The binder covered a largely helical, highly charged surface of a bacterial plasmid maintenance system killer protein. One target helix ran through the middle of this site, presenting basic side chains alongside an aspartate. Around it lay an acidic patch with a phenylalanine, a small nonpolar ledge of valine and proline, and a strand bearing an arginine.

Target sequence: MIVSFKDRGTEDIFDGNDSKAARKTCPINLWAVARRKLDQLNAAVSLNDLRVPPGNKLEALQGERAGQHSIRINDRYRICFVWLEQGADSVEIVDYHY

Starting sequence of the 86-residue minibinder: RRYDEEYYKRRYEFYRRFLRKVAKDAQFQAYLAKKGMTADSLVAMADANPKGLFIAIDIADQFLEENGIKPAKFGFDDAEFFKKYQ

Every structure and binding effect described here was computed rather than measured.

At the start, binder helix 1 gathered Arg11, Tyr12 and Tyr15 around target Asp39. On binder helix 4, Asp58, Asp61 and Glu65 formed salt bridges with target Lys37, Arg36 and Arg72, respectively, while Phe82 of helix 5 lay against target Asp15, Gly16 and Arg35. Each mutant was made from, and compared with, the working design, meaning the best sequence up to that point.

## Mutant 1: positions 11, 54 and 61

With p.Arg11Asp, p.Phe54Thr and p.Asp61Tyr, the binder was predicted to bind much more weakly. Its Arg11 had paired with target Asp39 and hydrogen-bonded to the Phe14 backbone, its Phe54 had rested on target Asp39 and Gln40, and its Asp61 had paired with target Arg36. The mutant could not be placed reliably on the target, so its contacts were unknown. Repulsion between the new Asp11 and target Asp39 was one possible contributor.

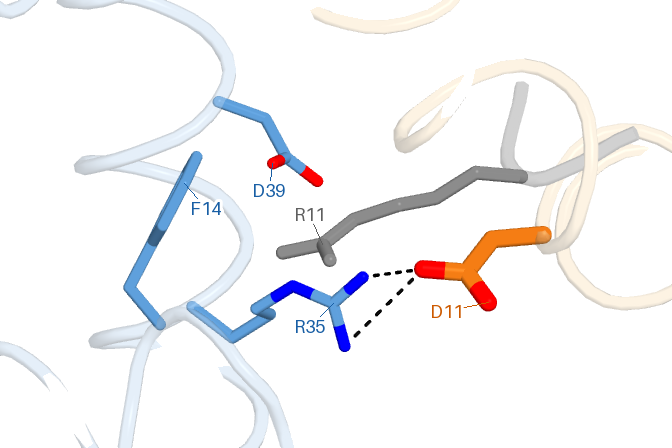
The p.Arg11Asp site, with the old side chain in gray, the new one in orange, and target Phe14, Arg35 and Asp39 in blue. Here and below, any dashes link polar atoms that lie close in one sampled model; the text goes by what most predictions agree on, which may be fewer bonds.

## Mutant 2: positions 8 and 61

The pair p.Tyr8Phe and p.Asp61Gln left predicted binding essentially unchanged, and neither was kept. Without its hydroxyl, the ring at binder position 8 in helix 1 switched from target Phe14 to Asn42. Neutral Gln61 still touched target Arg36 but formed no salt bridge. New contacts from binder Arg2 and Tyr3 to target Asp15 and Phe5 may have offset that loss.

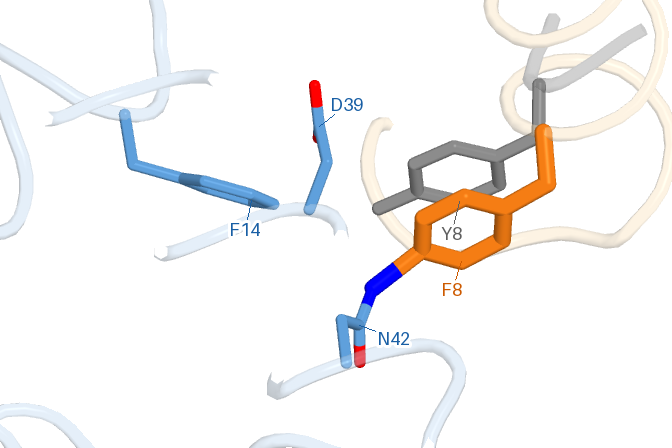
The p.Tyr8Phe site beside target Phe14, Asp39 and Asn42.

## Mutant 3: position 76

The mutation p.Phe76Asp was predicted to strengthen binding. In this binder loop, phenylalanine had lain against target Ala32, whereas aspartate formed a salt bridge with target Arg36. Nearby, binder Asp78 gained packing against target Arg35. A carboxylate probably suited this basic stretch better than an aromatic ring did, and the mutant became the working design.

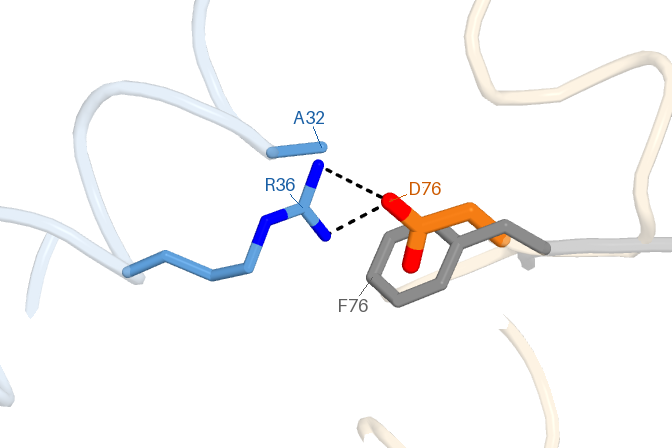
The p.Phe76Asp site with target Ala32 and Arg36.

## Mutant 4: position 61

Predicted binding was reduced by p.Asp61Tyr. The tyrosine leaned on target Arg36 but could not pair with its charge as aspartate had. The salt bridges from binder Asp58 and Glu65 to target Lys37 and Arg72 also disappeared, suggesting that the bulky ring disturbed the seating of helix 4.

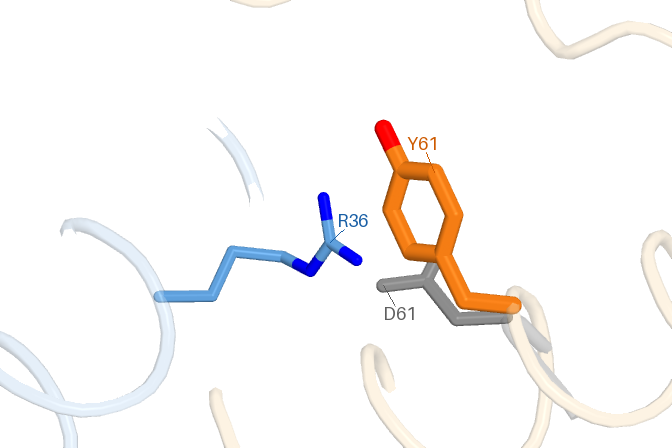
The p.Asp61Tyr site at target Arg36, with the old binder overlaid on the new pose.

## Mutant 5: positions 65 and 70

Together, p.Glu65Gln and p.Lys70Met left predicted binding about the same and were not carried forward. Binder Gln65 only grazed target Arg72, the glutamate's salt-bridge partner, but it also removed a negative charge from beside target Asp75. In the following binder loop, Met70 reached target Asn29, where lysine had made no lasting contact. These gains and losses may have cancelled.

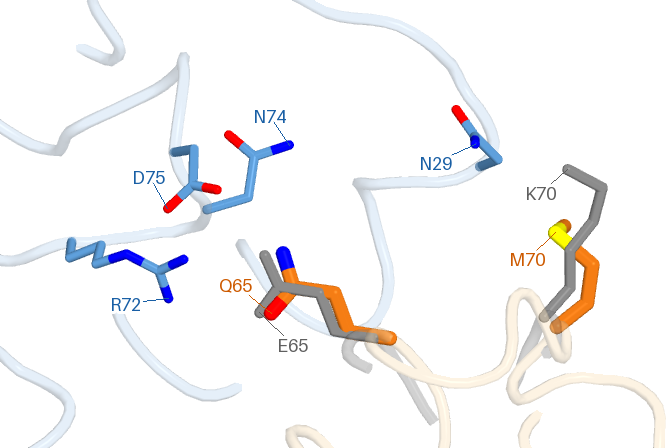
The p.Glu65Gln and p.Lys70Met sites with target Asn29, Arg72, Asn74 and Asp75.

## Mutant 6: position 61

After p.Asp61Phe, the modelled interface deteriorated sharply. Packing replaced the salt bridge to target Arg36, and binder Ile55 came away from target Val52. An aromatic ring can stack against arginine, but here it appeared to be a poor substitute for a compact negative charge.

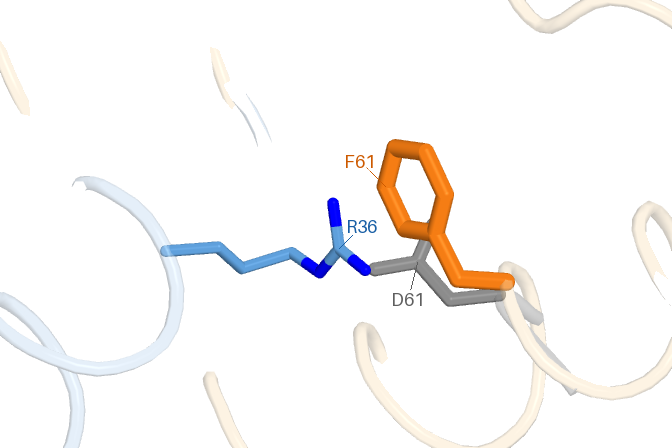
The p.Asp61Phe site at target Arg36, with the old binder superimposed on the new pose.

## Mutant 7: positions 2 and 82

The mutant carrying p.Arg2Trp and p.Phe82Met was predicted to bind more weakly. Binder Trp2 met target Met1, whereas the arginine had no consistent partner. Binder Met82 retained the phenylalanine's contacts with target Asp15, Gly16 and Arg35, so the mutated sites did not readily explain the result. The cost may have arisen in binder helix 1, where Arg11 lost its hydrogen bond to the target Phe14 backbone and Tyr15 its packing against target Asp39.

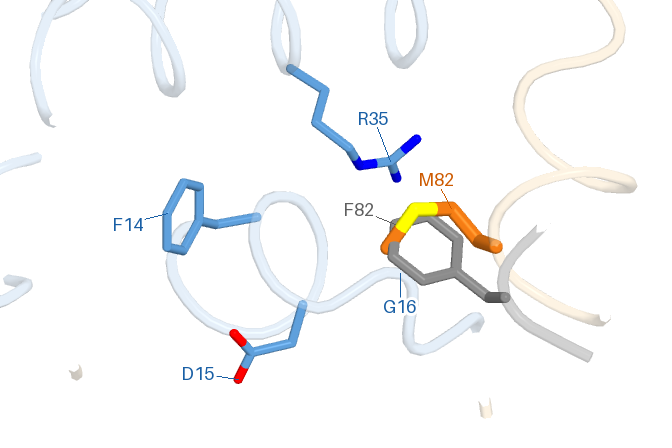
The p.Phe82Met site among target Phe14, Asp15, Gly16 and Arg35.

## Mutant 8: positions 12 and 82

Combining p.Tyr12Glu with p.Phe82Asn was predicted to weaken binding greatly. Binder Tyr12 had rested on target Asp39, and binder Phe82 on target Asp15, Gly16 and Arg35. Neither replacement held a persistent contact. Glutamate was plausibly repelled by target Asp39, and asparagine may have been too short to fill the ring's place, although their effects could not be separated.

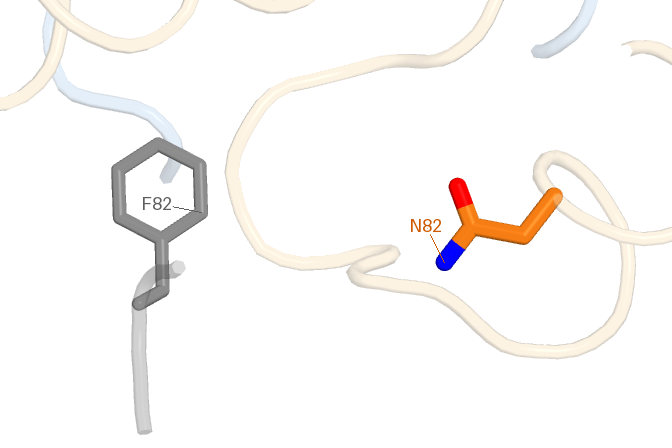
The p.Phe82Asn site, with the old binder overlaid on the new pose and no target residue near enough to be drawn.

## Mutant 9: positions 50, 55 and 76

With p.Pro50Leu, p.Ile55Leu and p.Asp76Asn, the modelled interface improved, and all three entered the working design. On binder helix 4, Leu55 covered target Val52 and Pro53, where isoleucine had reached only the valine. Unlike the proline, binder Leu50 brushed target Ala43, which binder Phe54 now contacted too. Binder Asn76 gave up the salt bridge to target Arg36. Broader nonpolar packing may have outweighed that loss, but no single mutation could be credited.

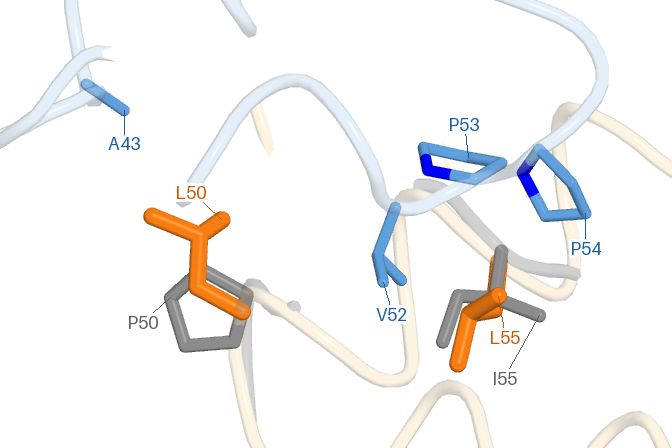
The p.Ile55Leu and p.Pro50Leu sites with target Ala43, Val52, Pro53 and Pro54.

## Mutant 10: positions 1, 2 and 58

After p.Arg1Gln, p.Arg2Ala and p.Asp58Ala, predicted binding was greatly reduced. In the working design, binder Arg1 now only skimmed target Met1, while binder Arg2 formed salt bridges with target Glu11 and Asp15. Neither replacement engaged the target steadily. Binder Ala58 stayed against target Pro53 but lost the salt bridge to Lys37. The binder also shifted on the target, consistent with the release of charge pairs in separate parts of the site.

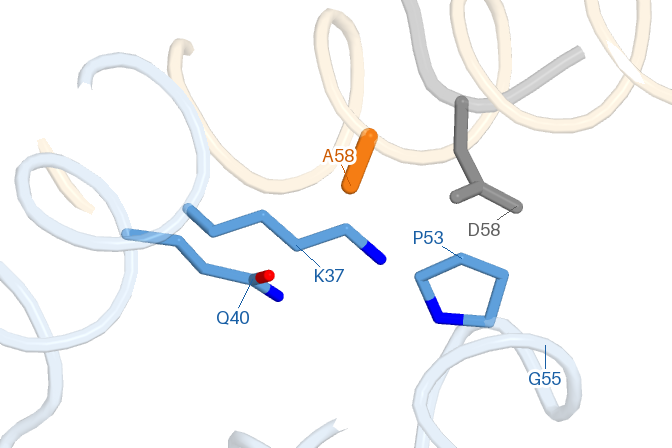
The p.Asp58Ala site with target Lys37, Gln40, Pro53 and Gly55.

## Mutant 11: position 54

On its own, p.Phe54Arg was predicted to weaken binding. The phenylalanine had spanned target Asp39, Gln40 and Ala43. Of these, arginine retained only Gln40, making no salt bridge to the aspartate. Binder Arg11 and Tyr12 lost contacts as well. This part of the target helix seemed to favor a broad nonpolar face over a flexible, charged chain.

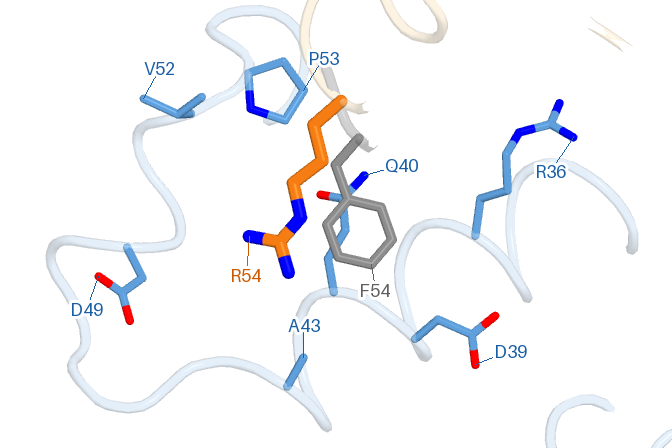
The p.Phe54Arg site amid target residues including Asp39, Gln40 and Ala43.

## Mutant 12: position 61

The p.Asp61Gln mutant was predicted to bind far more weakly. Glutamine touched target Arg36 without the former charge pairing, and the salt bridge from binder Glu65 to target Arg72 was also lost. The same mutation had been tolerated alongside p.Tyr8Phe in the starting design, so its cost apparently depended on the surrounding sequence and on whether other contacts compensated.

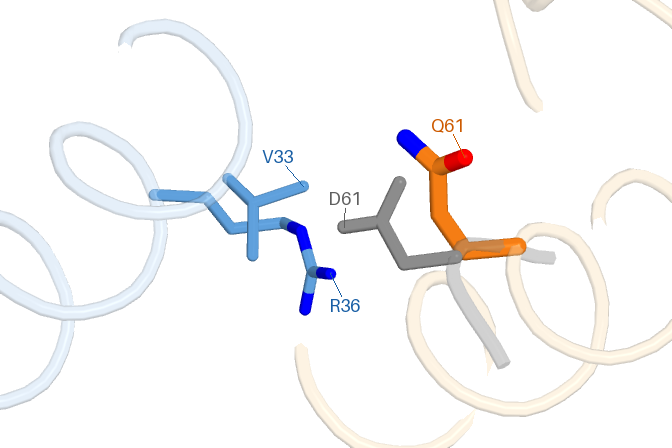
The p.Asp61Gln site beside target Val33 and Arg36.

## Mutant 13: position 54

With p.Phe54Ser, the modelled interface deteriorated. Serine touched target Pro53 but no longer covered Asp39, Gln40 or Ala43. As with arginine at this position, binder Arg11 lost its hydrogen bond to the target Phe14 backbone, and binder Tyr12 left target Asp39. Similar losses from such different replacements suggested that the phenyl ring also helped to seat helix 1.

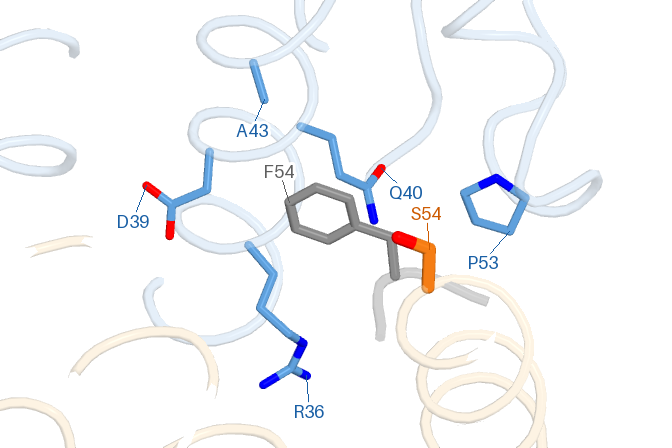
The p.Phe54Ser site with target Arg36, Asp39, Gln40, Ala43 and Pro53.

## Mutant 14: positions 71 and 82

When p.Pro71His accompanied p.Phe82Lys, predicted binding was reduced. In the binder loop, proline had scarcely reached target Arg36, whereas histidine hydrogen-bonded to it and lay against target Val33. Binder Lys82, however, gave up the ring's packing and only brushed target Gly16 and Asp18, while binder Asp78 lost packing against target Ala32 and Arg35. Loosening along helix 5 probably outweighed the new loop contacts.

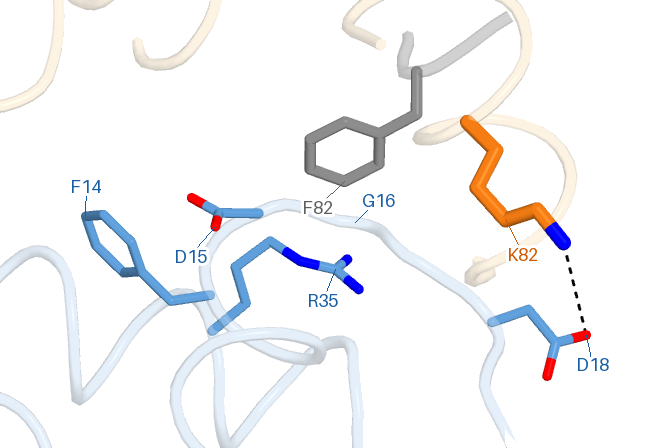
The p.Phe82Lys site with target Phe14, Asp15, Gly16, Asp18 and Arg35.

## Mutant 15: positions 1 and 42

Carrying p.Arg1Ser and p.Leu42Phe, the binder was predicted to bind more tightly, and it became the working design. Its Ser1 grazed target Met1 just as arginine had, and its position 42, in helix 3, made no sustained target contact with either side chain. Binder Asp58 gained a hydrogen bond to the backbone of target Gly55. The contacts at the mutated sites did not explain the improvement, which may have been indirect.

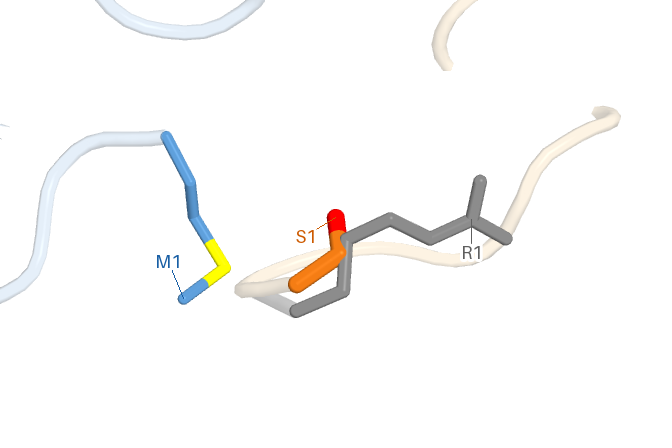
The p.Arg1Ser site near target Met1.

## Mutant 16: positions 15 and 55

The mutations p.Tyr15Phe and p.Leu55Ile were together predicted to weaken binding. Binder Phe15 remained against target Arg36 but lost both the packing and the hydrogen bond that tyrosine had made with target Asp39. Back at binder position 55, isoleucine touched target Val52 without reaching Pro53. Both conservative changes thus removed a specific contact, and either could have contributed.

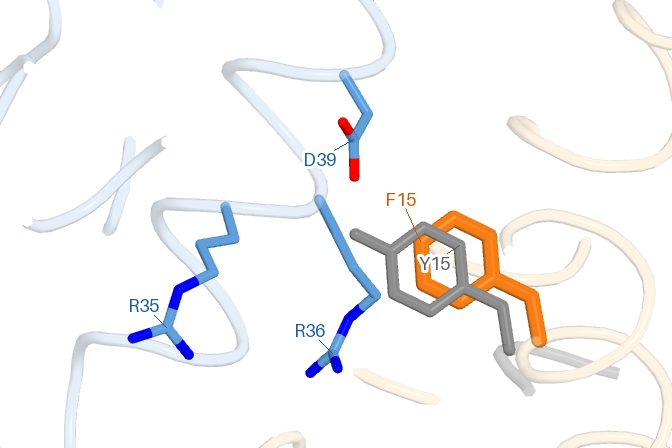
The p.Tyr15Phe site with target Arg35, Arg36 and Asp39.

## Mutant 17: position 61

Following p.Asp61Pro, the modelled interface deteriorated severely. Proline sat against target Arg36 with no salt bridge, and binder Arg11 lost contacts with target Phe14, Arg35 and Asp39. Besides being uncharged, proline lacks the backbone amide hydrogen that supports a helix, so it may also have strained binder helix 4.

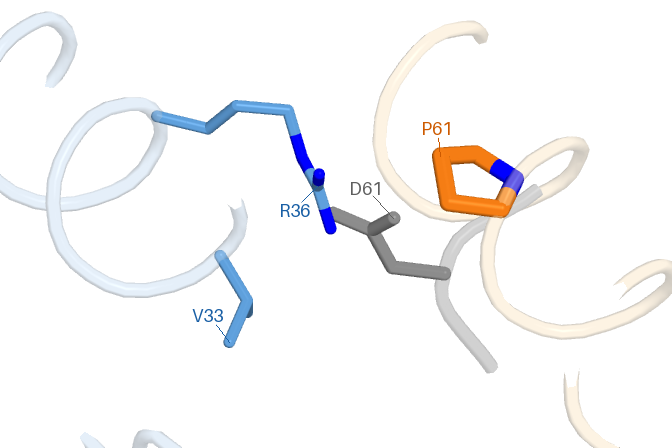
The p.Asp61Pro site beside target Val33 and Arg36.

## Mutant 18: positions 2 and 65

With p.Arg2Glu and p.Glu65Trp, predicted binding was sharply reduced. Binder Arg2 had lain across target Phe14 while pairing with Glu11 and Asp15, and binder Glu65 had paired with target Arg72. Neither new residue found a stable partner. Because the latter salt bridge had been dispensable in mutant 5, charge reversal beside the acidic patch seemed the likelier cause, although the bulk of tryptophan may also have mattered.

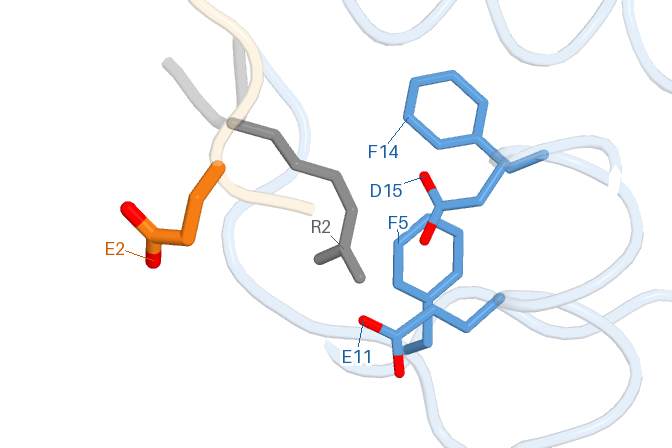
The p.Arg2Glu site with target Phe5, Glu11, Phe14 and Asp15.

## Mutant 19: positions 8 and 61

The mutant combining p.Tyr8Phe and p.Asp61Glu was predicted to bind much more weakly. Binder Phe8 stayed on target Phe14 but lacked the hydrogen bond to target Asn42 that tyrosine made in the working design. Binder Glu61 preserved the salt bridge with target Arg36 and also touched Val33. Elsewhere, binder Arg2 lost its pairing with target Glu11, and binder Tyr12 left target Asp39. The missing hydroxyl, the longer acid or both may have upset the fit despite the conserved charge.

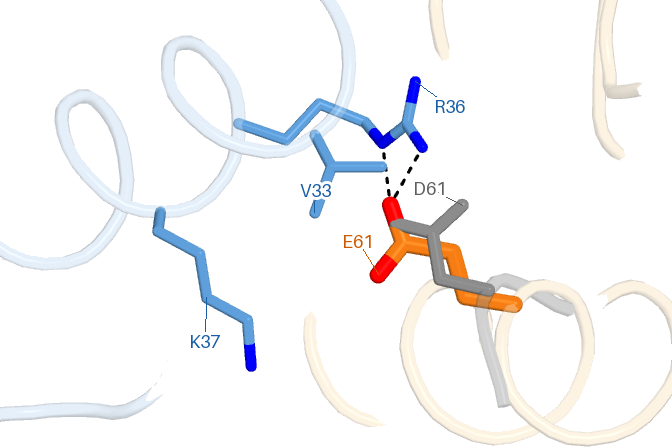
The p.Asp61Glu site with target Val33, Arg36 and Lys37.

## What the target favored

The best design overall was mutant 15, predicted to bind far more tightly than the start, with a confidently modelled interface. It differed from the starting sequence by p.Arg1Ser, p.Leu42Phe, p.Pro50Leu, p.Ile55Leu and p.Phe76Asn.

Final sequence: SRYDEEYYKRRYEFYRRFLRKVAKDAQFQAYLAKKGMTADSFVAMADANLKGLFLAIDIADQFLEENGIKPAKFGNDDAEFFKKYQ

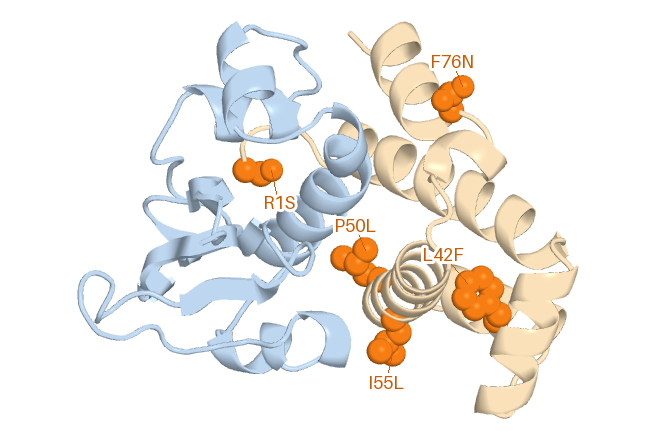
The whole final complex, with the target in pale blue, the binder in pale orange, and side chains that differ from the start as orange spheres.

The predictions favored charges matched to each local patch. The clearest case was binder Asp61 opposite target Arg36, where every replacement tested alone reduced predicted binding. Combined mutations also supported binder Arg2 beside target Glu11 and Asp15, binder Arg11 at target Asp39, and binder Asp58 at target Lys37. Salt bridges from binder positions 65 and 76 appeared exchangeable for other contacts.

Between these charge pairs, the models favored aromatic and aliphatic packing. Binder Phe54 on the central target helix had the most direct support. Mutants with several changes pointed to binder Phe82 against target Asp15, Gly16 and Arg35, and to binder Leu55 across target Val52 and Pro53. They also suggested keeping tyrosines at binder positions 8, 12 and 15, for packing and for hydrogen bonds from Tyr8 and Tyr15 to target Asn42 and Asp39.

The changes to avoid, by these predictions, were uncharged residues at binder position 61, small polar or charged residues in place of its Phe54 or Phe82, and acids at binder positions 2, 11 or 12, where they would face the target's own carboxylates.